# Editing a minibinder against a Clostridium paraputrificum phage integrase family protein

Target sequence: MEIINRLENAQDKFIVLGIYSGLMRVSNTDILNLKVSDVDFINKTINVNGMSIAFDEELEKIIKESITQQRYYKLGEQGRSNEYYLLNTSSPYIIKLRPLPSNKNGSESMSVDTLKQRLIRLSSFLGVNGMNTRLLKQSGAFNLLKEENKEWTLDAATKFLNEKGFNLRRNNILDMIKELRRNVV

Starting binder sequence: MSPLTLLARRLYRRIMKMPSTSSASPAEIRKTRRLARRFFRAVRRAERRGVDSEELRFAGISIEARLRSLD

Structure prediction before any mutation:
């Protein structure tokens, strides 16, 4: 996921890499509702709706930056914006919102609609056509299957992916297995 | 690794095994608060001896977030 290095905001890096890493799980809101208290910085795991998911050094760095981020820099058309808004540092969520009178204690998480709009803007900024939650999840799942470097049955791949936080349709998993077989040399 | 850092890491692991939600029993809340006080004391003593750890700083942030959710 080297393209996230072009993003200015840790929050945006966390959204993109988190979905790619299985932190969205079964509901579009699972990643949005992740709290700072869900992270275990010693065991390197994050509890996503009752499931512990391990994270690597890249995701760990981005988690740390996201929970300490105080300013969100607005995306410029050319990646050059000094305009920003403050984030609510009292928020318990990893993905923090702007402080509003109705949400001064930060008790609300980002909505699914706001996430979709953010991904549209990020897709445009990065020049990546069609970057959405489905593409990110499918790409992350495919990479996991590829990295195991083994022959997969549909049932074994489905079970493995579900344990890693990916709830995908079986047809999509089958397509991934077929693609891996074509690339075996 | 210093003895104080090892103690703090052990206390953190015990805290992370406790419930983080409002479903925690009064006993679980008291234990979490007791472990947290010991954790921060160990970290402060380590800092006074010149031992600084980014890992323990973020563990502390996680513990503080957990304590807030118990209120």

No experiment stands behind the structures or binding outcomes here; all are computed predictions.

## Round 1: Y12R

Q: Does the binder edit Y12R improve predicted binding to the target?

A: No, it makes predicted binding far worse. Y12, in the binder's first helix, hydrogen-bonds to the backbone of target V39 and F41 and rests against D40 and I42 in the same loop. With arginine, the model cannot place the binder reliably. A flexible, charged chain is probably a poor substitute for a flat ring here. The starting design remains the parent sequence, the best so far and the base for the next edit.

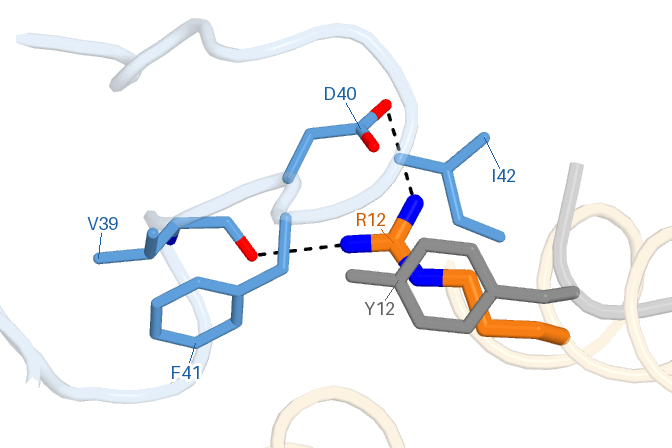
Y12R beside target V39, D40, F41 and I42, with the old side chain gray, the new one orange and target residues blue. Only one of the repeated predictions is pictured each time, with dashes for its possible hydrogen bonds; the description keeps to bonds found in a majority of the models.

## Round 2: E28D

Q: Would the E28D variant outcompete the parent sequence for the target?

A: Plausibly not; they look evenly matched in the prediction. Position 28 lies in the binder's second helix, and neither residue makes lasting contact with the target. Shortening an acidic side chain away from the interface preserves its charge and apparently matters little. E28 stays.

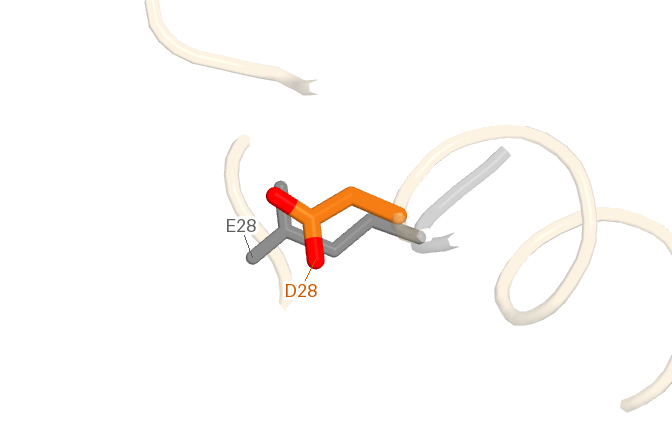
E28D, with no target residue near enough to draw.

## Round 3: S62R+R66E

Q: What is the call on S62R+R66E: tighter, looser, or the same binding?

A: About the same, as modelled. Both positions are in the binder's third helix. S62 hydrogen-bonds to the backbone of target V39 and touches F41. R62 keeps the F41 contact but lies against S37 and bonds to its backbone. R66 supplies a bond to that backbone in the parent, whereas E66 only grazes S37.

Meanwhile, binder Y12 trades its bond to target V39 for one to D40. The new arginine may be taking over the old one's job, though the paired edits cannot be judged separately. Neither is kept.

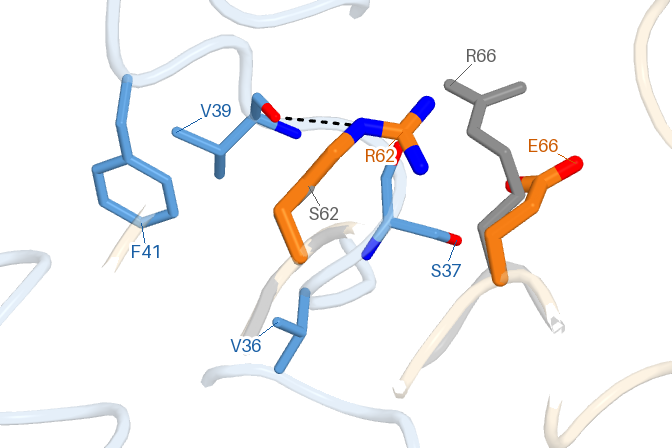
S62R+R66E near target V36, S37, V39 and F41.

## Round 4: M16A

Q: In which direction does M16A push predicted binding?

A: Nowhere; it stays roughly put. M16, in the binder's first helix, leans on target D40, which the short alanine hardly reaches. Binder S62 gains a hydrogen bond to the target backbone at V36, while the bonds from Y12 to F41 and from R66 to S37 disappear. A greasy methionine against a charged aspartate probably contributes little to begin with. The parent sequence is unchanged.

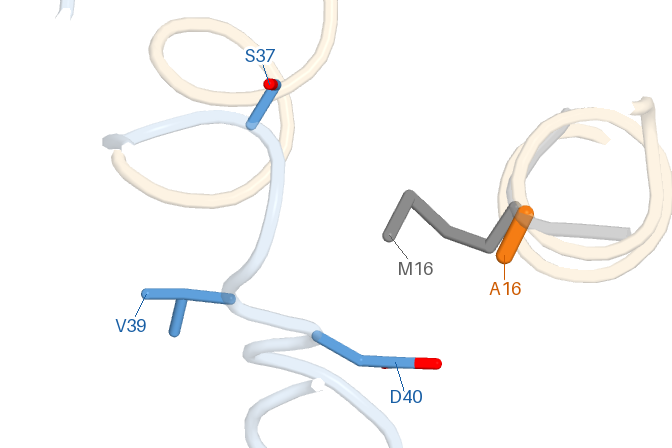
M16A near target S37, V39 and D40.

## Round 5: R9L

Q: Would R9L hurt the binder's grip on the target?

A: Yes, it is predicted to weaken binding. Leucine might seem a natural partner for hydrophobic target I42, but arginine at this first-helix position already touches that residue through its long side chain. Both make the same contact, so the contacts do not explain the loss. R9 is retained.

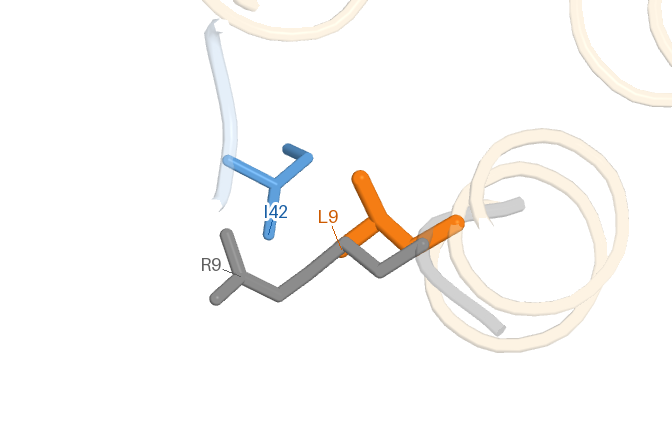
R9L next to target I42.

## Round 6: A65F

Q: What verdict does A65F earn for binding the target?

A: Favourable; predicted binding goes up. A65, in the binder's third helix, touches target V36 and S37. Phenylalanine keeps V36, gives up S37 and reaches S91 and P92 in another loop. Binder S62 also settles against V36.

Valine and proline offer nonpolar surfaces that suit an aromatic ring, so the gain likely comes from covering a patch that alanine is too small to span. A65F joins the parent sequence.

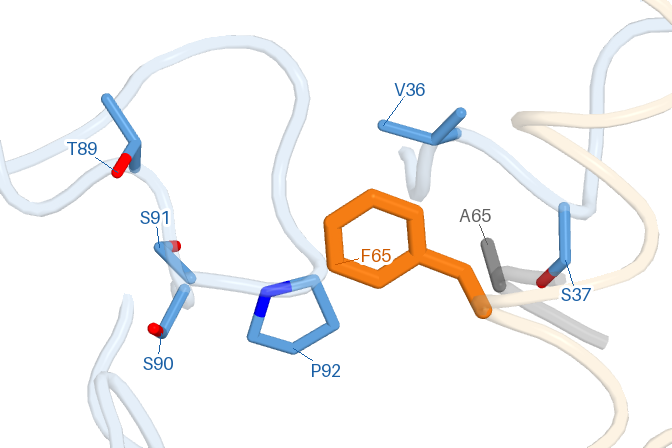
A65F among target V36, S37, T89, S90, S91 and P92.

## Round 7: L4D+S62Q

Q: Does L4D+S62Q improve binding in the model?

A: No, predicted binding is far worse. L4, in the binder's first helix, has no consistent contact with the target, while S62 now sits against target V36 and F41. The variant yields no dependable bound arrangement. Aspartate could unsettle the binder's own helix, or glutamine could disturb the interface, but this round cannot tell which edit is responsible. Both are dropped.

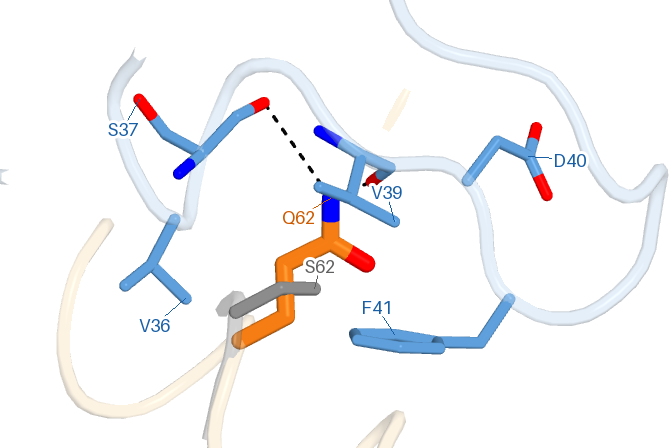
The S62Q edit near target V36, S37, V39, D40 and F41.

## Round 8: Y12K

Q: Would the Y12K variant beat the parent sequence in a contest for the target?

A: No, it is predicted to lose by a wide margin. Lysine still touches target I42 but loses tyrosine's contact with D40 and its hydrogen bonds to the V39 and F41 backbone. Binder S62 swaps its packing on target V36 for a backbone bond there.

Both arginine and lysine fare badly at position 12, despite the acidic target D40 nearby. This suggests that a ring's shape serves the site better than a long, positively charged chain. Y12 stays.

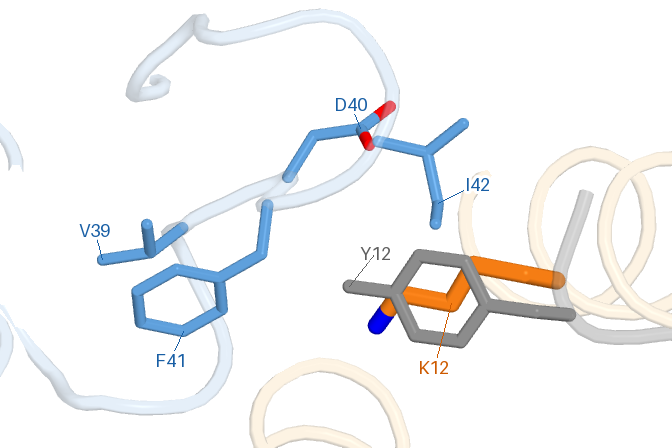
Y12K beside target V39, D40, F41 and I42.

## Round 9: S62Q

Q: With S62Q alone, is binding tighter, looser, or the same?

A: Much looser, by prediction. Serine fits against target V36 and F41, whereas glutamine leaves the binder's placement uncertain. This edit is therefore enough to cause a loss like that in round 7, although the effect of L4D remains unknown. The longer side chain may be hard to accommodate in this particular parent sequence, which keeps S62.

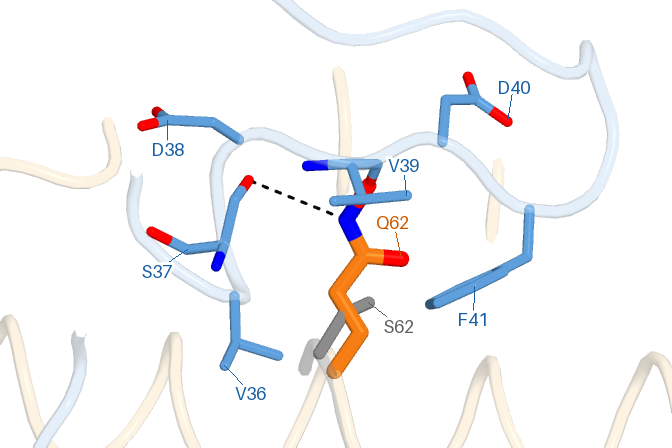
S62Q near target V36, S37, D38, V39, D40 and F41.

## Round 10: S62F

Q: Which way does S62F move predicted binding?

A: Sharply downward. Serine's neighbours, target V36 and F41, are hydrophobic, yet with phenylalanine the model finds no convincing complex. Size alone is an incomplete explanation, since arginine is tolerated in round 3 alongside R66E. A rigid ring may be unable to bend into the available space, and it cannot hydrogen-bond to the nearby target backbone. The edit is discarded.

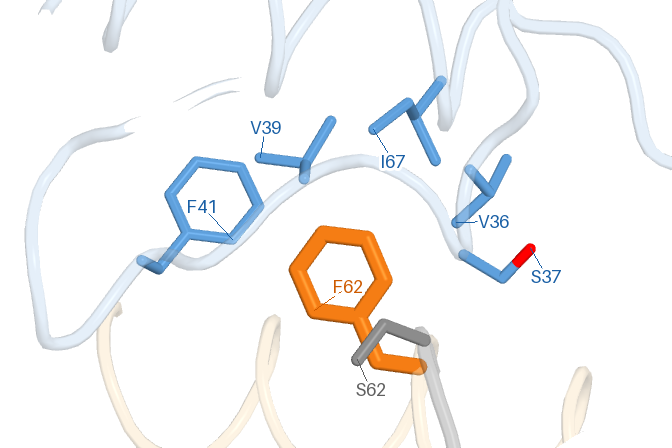
S62F among target V36, S37, V39, F41 and I67.

## Round 11: E54M

Q: Would E54M weaken the binder's hold on the target?

A: Yes, predicted binding weakens greatly. E54, in the binder's third helix, forms a salt bridge with K64 on a target helix. Methionine is similar in length but uncharged, and the variant has no trustworthy docked position. The charge pair likely helps to anchor this end of the binder helix. E54 is kept.

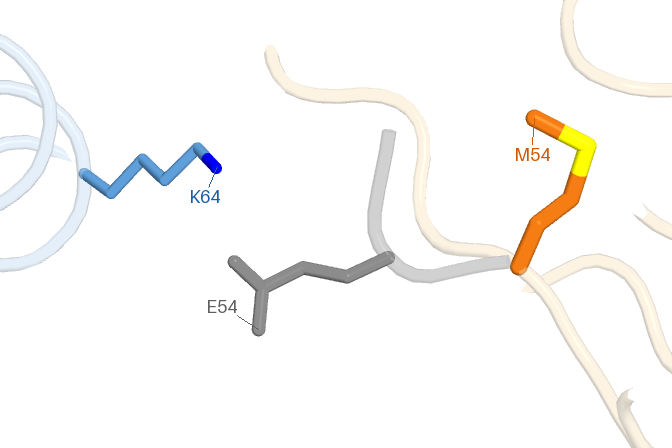
E54M near target K64, with the variant overlaid on the parent's pose.

## Round 12: I63L

Q: What is the verdict on I63L for binding the target?

A: Favourable; computed binding rises. Neither isoleucine nor leucine at this third-helix position contacts the target steadily. The hydrogen bonds from binder Y12 to target F41 and from binder R66 to target S37 are actually lost, so the contacts do not account for the gain.

Leucine generally suits helices better than isoleucine, which branches close to the backbone, and it may steady the helix that faces the target. I63L joins A65F in the parent sequence.

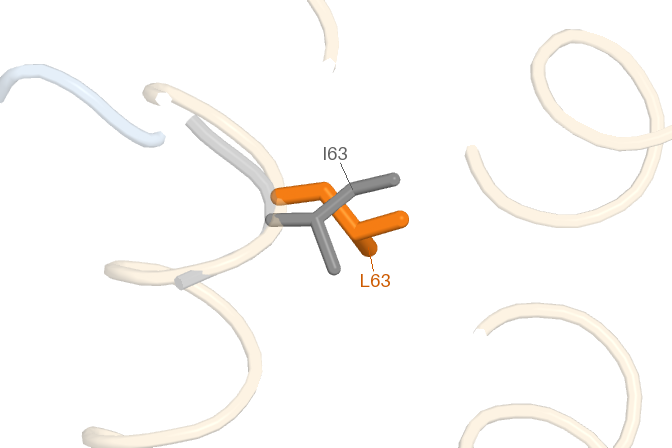
I63L, with no target residue within drawing range.

## Round 13: Y12H+F58V

Q: Does Y12H+F58V strengthen predicted binding?

A: No, it makes predicted binding worse. Histidine keeps tyrosine's contact with target I42 but loses D40 and the bond to the V39 backbone. In the binder's third helix, F58 spans target F41, K64, I67 and T68, while the smaller valine reaches only F41 and K64.

Binder S62 gains backbone bonds to target V36 and V39, and binder R66 regains its bond to S37. However, S62 no longer packs against V36, and binder F65 slips off target S91. Reduced coverage of the target helix is a plausible cause of the decline, but neither edit is tested alone. Neither is carried forward.

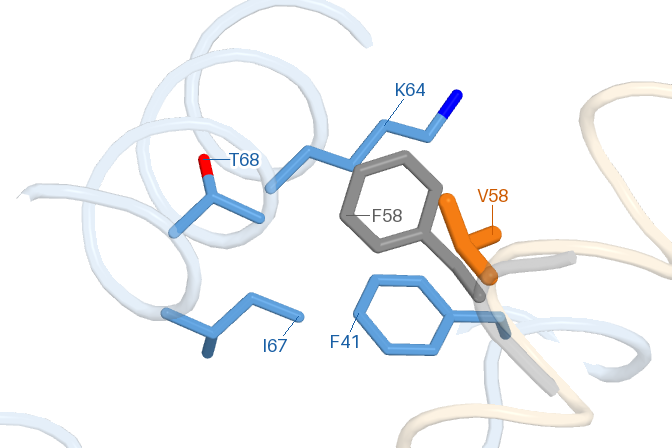
The F58V edit beside target F41, K64, I67 and T68.

## Round 14: S62Q

Q: Would S62Q, made on the parent that now carries L63, outcompete that parent for the target?

A: Plausibly not; the two are predicted to be about level. Glutamine keeps serine's contact with target F41, trades V36 for S37, and hydrogen-bonds to the backbone of S37 and V39. Binder Y12, in turn, loses its bond to V39 and its contact with D40, which may offset those gains.

The same edit is very costly in round 9, and the only sequence difference is I63L. What position 62 accepts thus appears to depend on its neighbour. The parent sequence keeps S62.

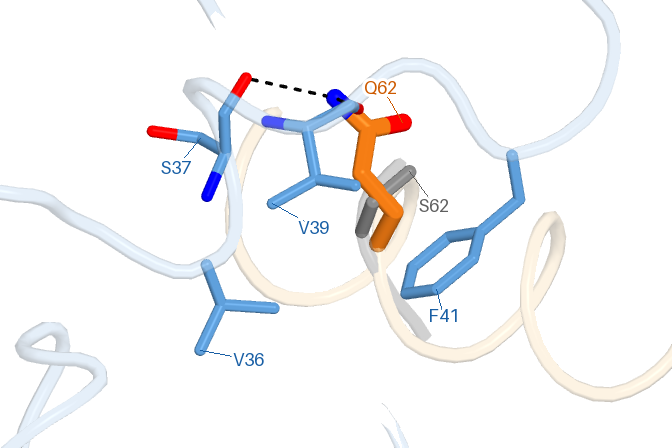
S62Q near target V36, S37, V39 and F41.

## Round 15: Y12H+S62Q

Q: Does Y12H+S62Q give tighter, looser, or the same binding?

A: Tighter, according to the prediction. H12 touches only target I42, giving up tyrosine's hold on V39 and D40. Q62 extends serine's V36 and F41 contacts to S37 and V39, and hydrogen-bonds to the S37 backbone.

Since S62Q alone is neutral on this parent, histidine makes the difference when glutamine is present. Tyrosine and glutamine may compete for the space around target V39, with the smaller ring letting glutamine settle in. Both edits are kept.

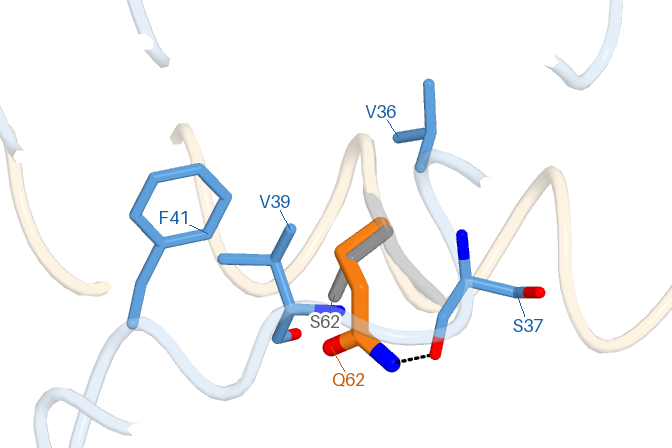
The S62Q edit with target V36, S37, V39 and F41.

## What the target wants from a binder

The best design overall carries Y12H+S62Q+I63L+A65F. It is predicted to bind far better than the starting design, with a confidently modelled interface.

Final binder sequence: MSPLTLLARRLHRRIMKMPSTSSASPAEIRKTRRLARRFFRAVRRAERRGVDSEELRFAGIQLEFRLRSLD

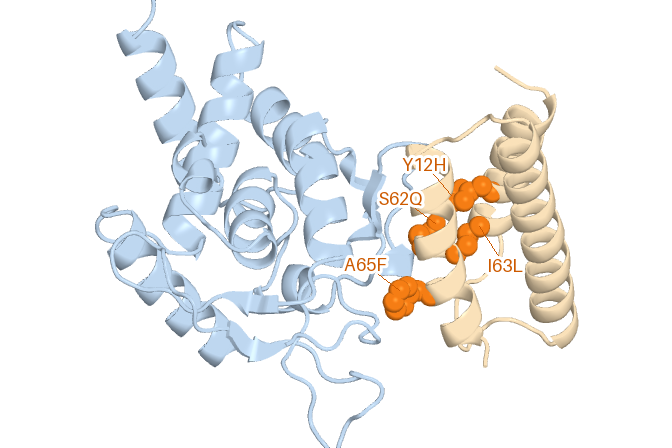
The final complex, with the target pale blue, the binder pale orange and the side chains that differ from the start shown as orange spheres.

The predictions favour an interface carried mainly by the binder's third helix. It needs an acidic residue at 54 to pair with target K64, and an aromatic ring at 65 to cover target V36 and P92. Phenylalanine at 58, lying across target F41, K64 and T68, looks worth keeping, although its replacement is tested only in a pair. Leucine is preferred at 63, despite making no steady target contact.

Target I42 is surrounded by binder R9, H12, E55 and A59, and E55 also forms a salt bridge with target K44. Position 12 favours a ring, chosen together with position 62: tyrosine works with serine, and histidine with glutamine does better in the presence of L63. That glutamine lies along target V36, S37, V39 and F41, with binder R66 also touching S37.

The predictions argue against arginine or lysine at 12, leucine at 9, methionine in place of the charge at 54, and phenylalanine at 62. Glutamine at 62 is also disfavoured in the designs with F65 and I63. The edits tried at 16 and 28 make little difference.